# Reshaping a nanobody against a nuclear transport factor 2 family protein

The starting design is a nanobody that lies across the strands and neighbouring loops of its target, a nuclear transport factor 2 family protein from Acidobacteriota.

Target sequence: MIRPLSCLLMPALLLAAPTPKNLSPAGTVERQIELFNAHDLEGFLALFADDVEVSEIPGTSAPTGKARLRELYAERFRANPDLHASAKAQMLSGTFVIQKEVIKGRAGKSDPLEALVIYQVKAGKIVKMWGLRD

Starting nanobody: QVQLQESGGGLVQAGGSLRLSCAGSGRTSDILLIAWFRQAPGKEREFVSSITWSGDYTVYRDSVKGRFTIARDNAANAVYLQMNSLKPEDTAVYYCAAITKDSSGVYWGQGTQVTVSS

Predicted starting complex, target first:
Amino acid sequence: MIRPLSCLLMPALLLAAPTPKNLSPAGTVERQIELFNAHDLEGFLALFADDVEVSEIPGTSAPTGKARLRELYAERFRANPDLHASAKAQMLSGTFVIQKEVIKGRAGKSDPLEALVIYQVKAGKIVKMWGLRD
Amino acid sequence: QVQLQESGGGLVQAGGSLRLSCAGSGRTSDILLIAWFRQAPGKEREFVSSITWSGDYTVYRDSVKGRFTIARDNAANAVYLQMNSLKPEDTAVYYCAAITKDSSGVYWGQGTQVTVSS
Repeated sequence: MIRPLSCLLMPALLLAAPTPKNLSPAGTVERQIELFNAHDLEGFLALFADDVEVSEIPGTSAPTGKARLRELYAERFRANPDLHASAKAQMLSGTFVIQKEVIKGRAGKSDPLEALVIYQVKAGKIVKMWGLRD
Repeated sequence: QVQLQESGGGLVQAGGSLRLSCAGSGRTSDILLIAWFRQAPGKEREFVSSITWSGDYTVYRDSVKGRFTIARDNAANAVYLQMNSLKPEDTAVYYCAAITKDSSGVYWGQGTQVTVSS
């Protein structure tokens, strides 16, 4: 004479930790700009591969690597408290993101820096960043 | 594979003009953008100007803005660099480079000499 309860237990599967997701190439580059503008050094660096290639002359061989990038950007953020990047005119091709970037707030420079930047993104990490700028 | 050939270099007096061409052949559908660089004797190679293969987006080195114009030449499968009001400091070997989506990522031309005398 006891009615069964209609909802006894939630499955244990509802307690599983969420699975992290990789951002798309476009999403990764957008997030990198946000973290650059926040001057969040470790957040910014987390979006780069350990062996990332960063250059102003494409195809010159020496990989920069994340450790060197940390040194450069730690000083850049410290020396330039108003540093700000904006991006526009994005073109996507597979793992490549190409966009026009304007950098303002460089100490001692009144004019913005303009660049065409080529990113290659694999598994949510930037593996190449080539900046065609002055 | 992409092959690039520069042309249009030469000797010109200060205030003069030259038009450089970067002609692409091979798998040109892999090209994302073309850039011009230059290298003067004893100096590092430096960026001059770039254009996306679509022709929509251009960037210039500050010292050449207003004097140089980069454009896509659709009929010739090429990019040209119109260089006006040339100065002796523009003297260099000019190289074009194609940034590509294939595994090589970049291809360079052999360069063309520009000499500006005063």

Residues are numbered sequentially along each chain, not by an antibody scheme. All structures and binding effects here are computed rather than measured.

The binder's Leu32 and Leu33 (CDR1) and Ile99 (CDR3) cover a hydrophobic patch formed by target Phe96, Ile98, Ile118, Trp130 and Leu132. CDR2 meets target Ala89, Met91 and Leu116. From the framework, Phe37 and Trp108 hold the target loop at Ile57 and Pro58, while Arg61 forms a salt bridge with target Asp134. Every change below is in the binder, and each mutant is built on the best design so far, the current lead.

## Mutant 1

Problem: How does a mutant with aspartate in place of Ser50 and arginine in place of Tyr57 stack up against the starting design?

Solution: It falls behind in predicted binding. In CDR2, Ser50 grazes target Leu116 and Leu132, and Tyr57 rests on target Ala89. Charges may suit these nonpolar neighbours poorly, but the mutant cannot be placed reliably on the target.

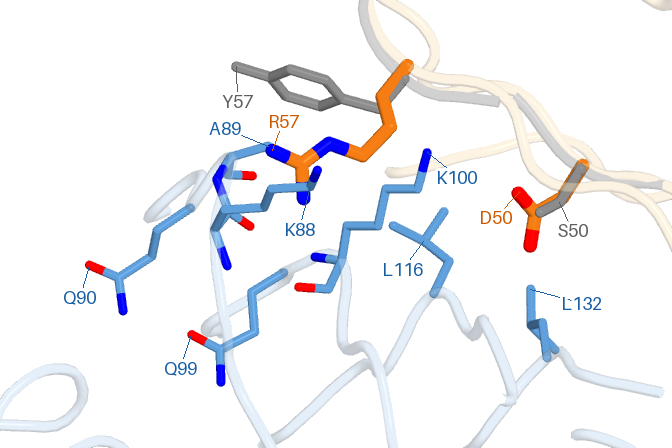
Arginine 57 and aspartate 50 are overlaid on the earlier pose near target Ala89, Leu116 and Leu132, with old side chains gray, new ones orange and target residues blue. The close-ups each come from a single predicted structure, whose polar contacts are dashed; the description keeps to bonds found in a majority of the models.

## Mutant 2

Problem: What happens to binding with serine in place of Leu32 and tyrosine in place of Leu33?

Solution: It is predicted to go down. Leu32 lies against target Phe96 and Ile98, and Leu33 against target Ile98, Ile118 and Leu132. The new contacts are uncertain, so lost hydrophobic cover at 32 and crowding at 33 are only possibilities.

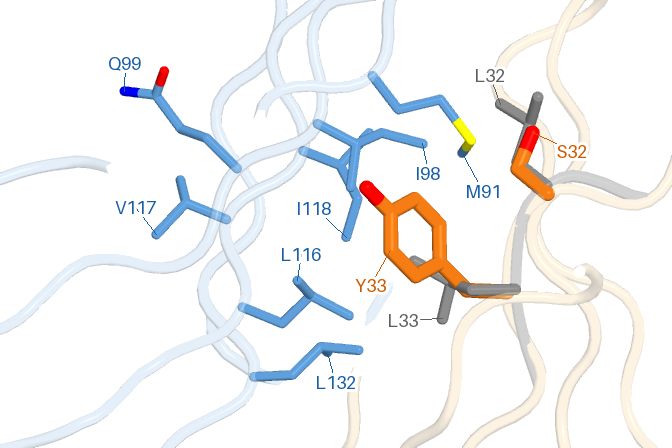
Tyrosine 33 and serine 32 are overlaid on the earlier pose near target Ile98, Ile118 and Leu132.

## Mutant 3

Problem: With leucine in place of Ser50 and asparagine in place of Thr100, does the binder attach better?

Solution: No, it is expected to attach less well. Ser50 only brushes target Leu116 and Leu132, as CDR3's Thr100 does target Phe96. No dependable arrangement emerges for the mutant, and these faint contacts do not explain the loss.

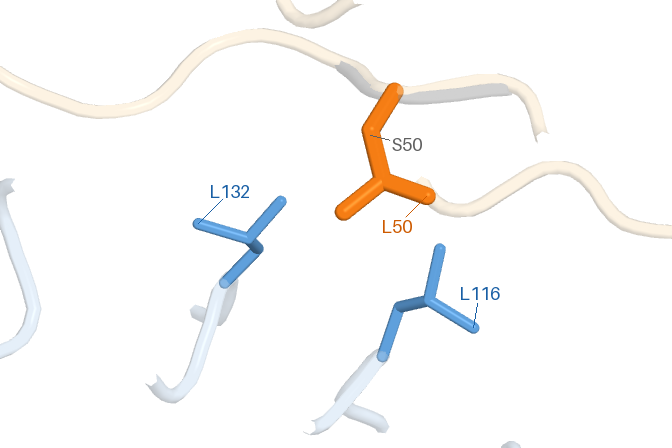
Leucine 50 is superimposed on the earlier pose beside target Leu116 and Leu132.

## Mutant 4

Problem: Is threonine in place of Leu32, with lysine in place of Ser50, an upgrade?

Solution: No, it is a predicted downgrade. Threonine offers target Phe96 and Ile98 less nonpolar surface, and lysine brings a charge toward target Leu116 and Leu132. Either could hurt, though how this mutant sits is unresolved.

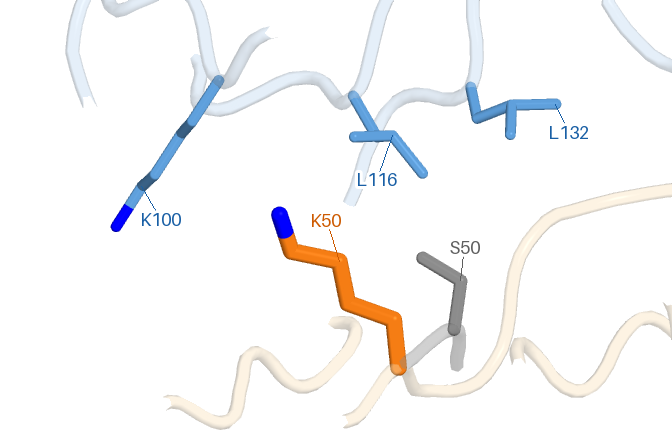
Lysine 50 appears with target Lys100, Leu116 and Leu132.

## Mutant 5

Problem: Does isoleucine in place of Val59, with tryptophan in place of Thr100, make a better binder?

Solution: No, it is modelled as a poorer one. Val59 in CDR2 already meets target Leu116, while Thr100 skims target Phe96. Both changes add bulk that may not fit, but there is no trustworthy structure to confirm this.

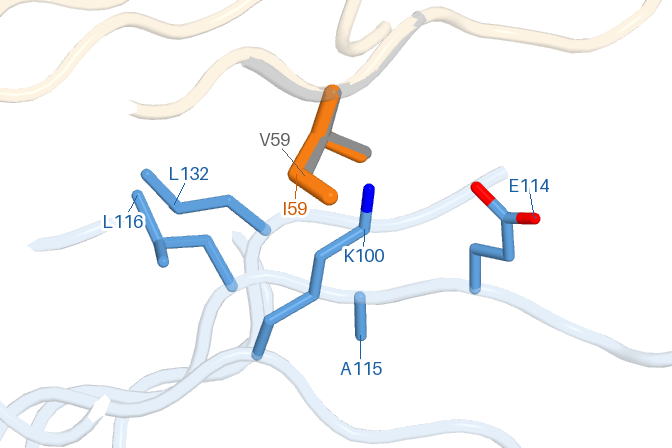
Isoleucine 59 is overlaid on the earlier pose near target Glu114, Ala115 and Leu116.

## Mutant 6

Problem: How does tyrosine in place of Leu32, with glycine in place of Ala35, compare with the current lead?

Solution: It trails in computed binding. Tyrosine puts a larger, polar-tipped ring where leucine meets target Phe96 and Ile98. Glycine removes a methyl group near target Leu132 and may loosen CDR1. The mutant's placement is too uncertain to separate these effects.

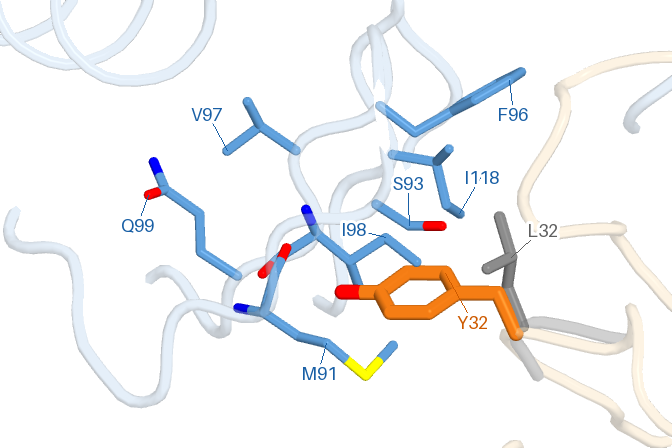
Tyrosine 32 is superimposed on the earlier pose near target Met91, Phe96 and Ile98.

## Mutant 7

Problem: What happens to binding with tyrosine in place of Leu32 and arginine in place of Tyr57?

Solution: It is expected to drop, so the starting design remains the current lead. The original residues cover target Phe96, Ile98 and Ala89, and the mutant finds no convincing fit. Both changes also appear in earlier losing pairs, which casts suspicion on each without isolating either.

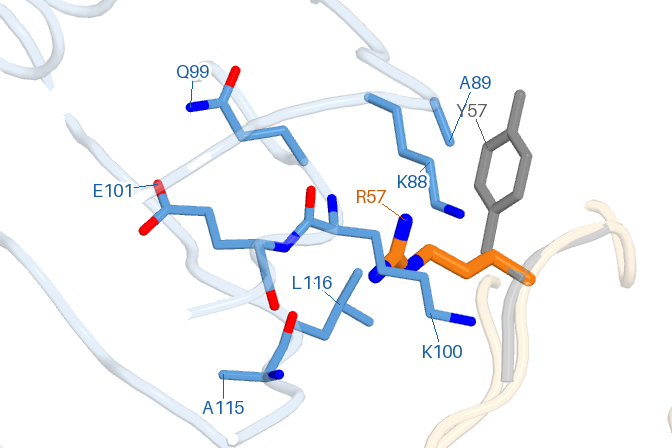
Arginine 57 is overlaid on the earlier pose near target Lys88, Ala89 and Lys100.

## Mutant 8

Problem: With valine in place of Thr52 and aspartate in place of Ser54, does the binder attach better?

Solution: Yes, it is predicted to, and both CDR2 changes carry forward. Valine keeps threonine's contact with target Met91 while trading a hydroxyl for a methyl, plausibly a better match for methionine. Position 54 has no lasting target contact before or after. In CDR3, Val106 gains contact with target Gly59, and Lys101 eases off target Phe96.

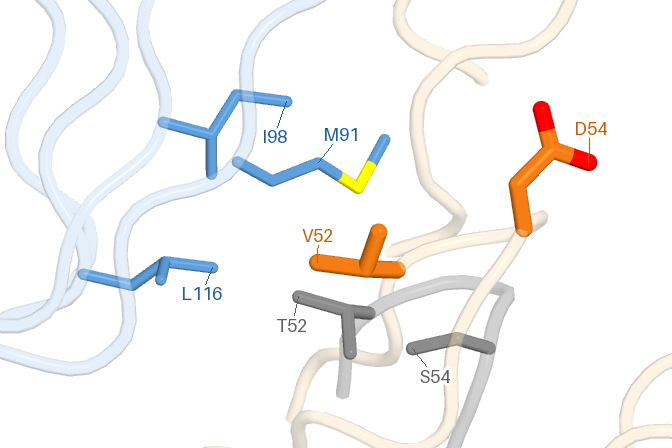
Valine 52 and aspartate 54 appear with target Met91, Ile98 and Leu116.

## Mutant 9

Problem: Is tryptophan in place of Tyr57, with arginine in place of Lys101, an upgrade?

Solution: Yes, it is a large predicted upgrade and becomes the current lead. Tyr57 by now touches target Ala89 and Met91; tryptophan's broader ring keeps both and adds target Gln90 and Ile98. Where lysine only grazes target Ser93 and Phe96, arginine hydrogen-bonds to the serine and lies against the ring, as suits its flat charged group. Either change may drive the gain. Binder Phe37 also picks up target Pro58, while binder Val106 leaves target Gly59.

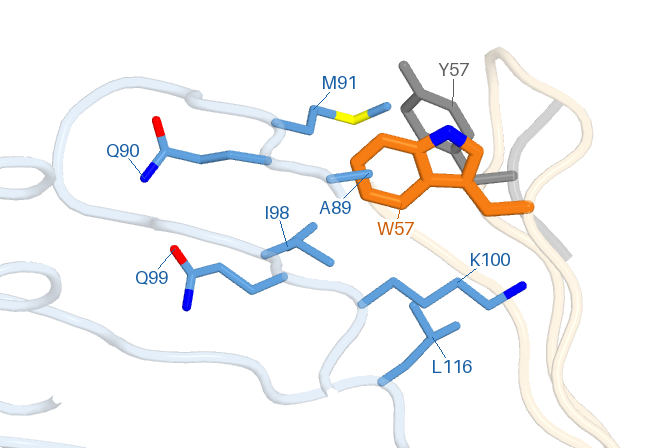
Tryptophan 57 appears with target Ala89, Gln90, Met91 and Ile98.

## Mutant 10

Problem: Does isoleucine in place of Val52, with leucine in place of Ile99, make a better binder?

Solution: No, it is modelled as far poorer. Position 52 still meets target Met91. Leucine 99 keeps target Ile118 and Trp130 but trades target Pro58 for Phe96. The binder shifts, and its Trp57, Arg61 and Arg101 lose packing against target Met91, Asp134 and Phe96, respectively. Shape seems to matter even among similar hydrophobic side chains.

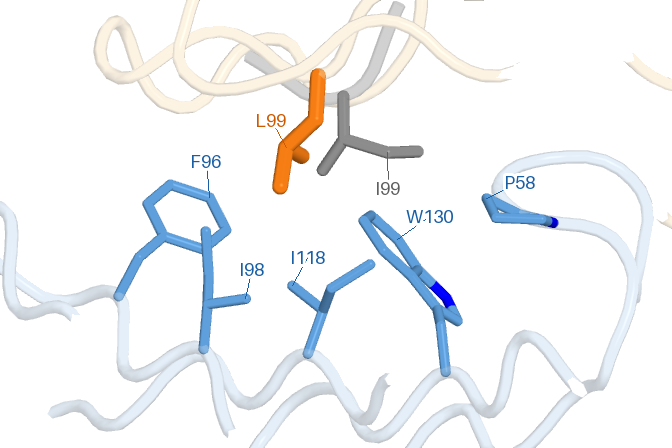
Leucine 99 appears with target Pro58, Phe96, Ile118 and Trp130.

## Mutant 11

Problem: How does lysine in place of Val52, with glutamine in place of Arg101, stack up against the current lead?

Solution: It lands far behind in predicted binding. Lysine still touches target Met91 but brings a charge to a nonpolar spot. Glutamine loses the hydrogen bond to target Ser93 and scarcely reaches target Phe96. The binder shifts, its Leu33 leaving target Ile118 and its Phe47 leaving target Arg133.

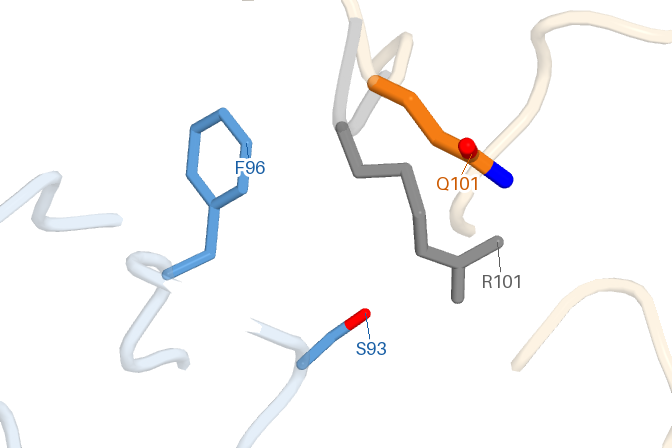
Glutamine 101 appears with target Ser93 and Phe96.

## Mutant 12

Problem: What happens to binding with lysine in place of Leu33 and asparagine in place of Val52?

Solution: It is computed to fall sharply. Leu33 faces target Ile98, Ile118 and Leu132, and Val52 faces target Met91. Burying a charge and an amide there is probably costly, although the new contacts cannot be established.

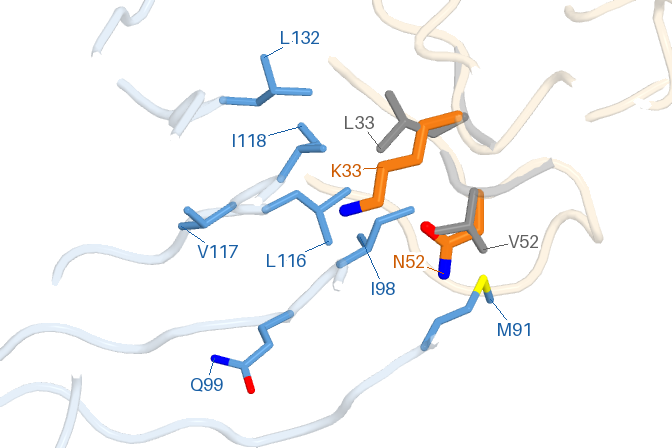
Lysine 33 and asparagine 52 are overlaid on the earlier pose near target Met91, Ile98, Ile118 and Leu132.

## Mutant 13

Problem: With lysine in place of Ser50 and serine in place of Gly105, does the binder attach better?

Solution: No, it is expected to attach far less well. Lysine turns a faint contact with target Leu116 into close packing and a hydrogen bond to its backbone, while position 105 in CDR3 loses its light touch on target Trp130. Binder Arg61 loses its salt bridge to target Asp134, and binder Leu33 and Phe47 part from target Ile98 and Arg133, respectively. These losses apparently outweigh the local gain.

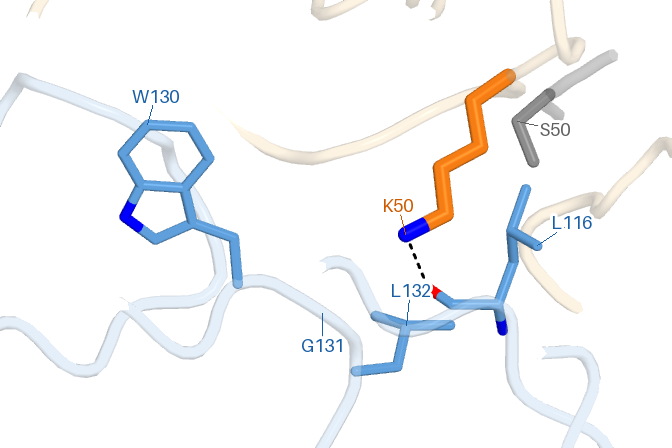
Lysine 50 appears with target Leu116, Trp130 and Leu132.

## Mutant 14

Problem: Is serine in place of Leu33, with valine in place of Ile34, an upgrade?

Solution: Yes, it is a predicted upgrade, and both changes carry forward. Serine gives up leucine's packing against target Ile98, Ile118 and Leu132, only brushing the last two and target Leu116. Position 34 has no stable target contact either way. However, binder Ser50 and Ile99 now press on target Leu132, and binder Val59 reaches target Glu114. A slimmer CDR1 may let its neighbours settle closer.

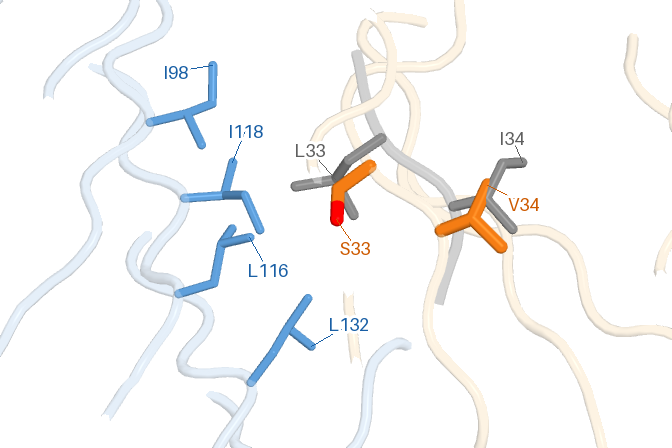
Serine 33 and valine 34 appear with target Ile98, Leu116, Ile118 and Leu132.

## Mutant 15

Problem: Does tryptophan in place of Leu32, with valine in place of Ile99, make a better binder?

Solution: No, it is modelled as far poorer. Leu32 rests on target Phe96, and Ile99 spans target Pro58, Ile118, Trp130 and Leu132. The mutant sits differently, with neither new residue in steady contact. Excess bulk at 32, shorter reach at 99, or both could be responsible.

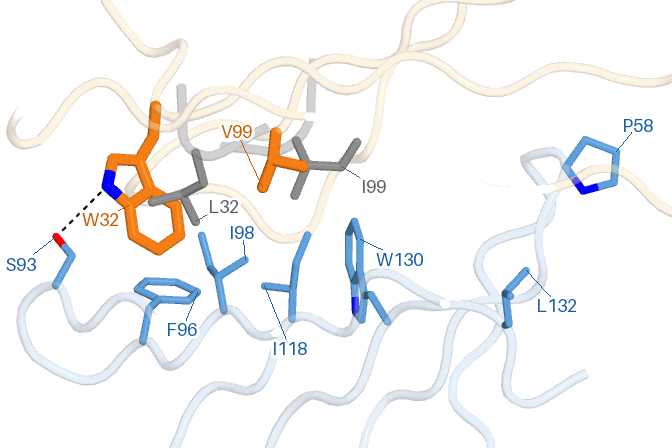
Tryptophan 32 and valine 99 appear with target Pro58, Phe96, Ile118 and Trp130.

## What this target wants from a binder

Mutant 14 is the best design overall, far ahead of the start in predicted binding. It carries the new residues Ser33, Val34, Val52, Asp54, Trp57 and Arg101, and its interface is modelled with confidence.

Final nanobody: QVQLQESGGGLVQAGGSLRLSCAGSGRTSDILSVAWFRQAPGKEREFVSSIVWDGDWTVYRDSVKGRFTIARDNAANAVYLQMNSLKPEDTAVYYCAAITRDSSGVYWGQGTQVTVSS

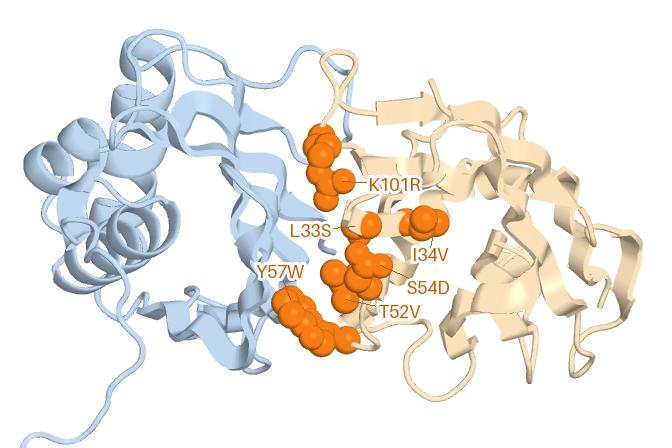
The final complex shows the target in pale blue and the binder in pale orange, with side chains that differ from the start as orange spheres.

The predictions favor closely fitted nonpolar cover of the target's strands: leucine at 32 on target Phe96, valine at 52 on target Met91, a broad aromatic at 57 over target Ala89 to Met91, and isoleucine at 99 linking target Pro58 to the hydrophobic patch. They also favor arginine at 101 beside target Ser93 and Phe96, and small side chains at 33 and 50. The framework contacts, never changed directly, remain: binder Phe37 and Trp108 on target Ile57 and Pro58, binder Phe47 on target Leu132 and Arg133, and binder Arg61 paired with target Asp134.

The predictions disfavor charges at binder positions 33, 50, 52 and 57, replacement of binder Leu32 or Ile99, and new contacts gained at the cost of established ones. Because every change comes in a pair, these preferences for single positions remain inferences.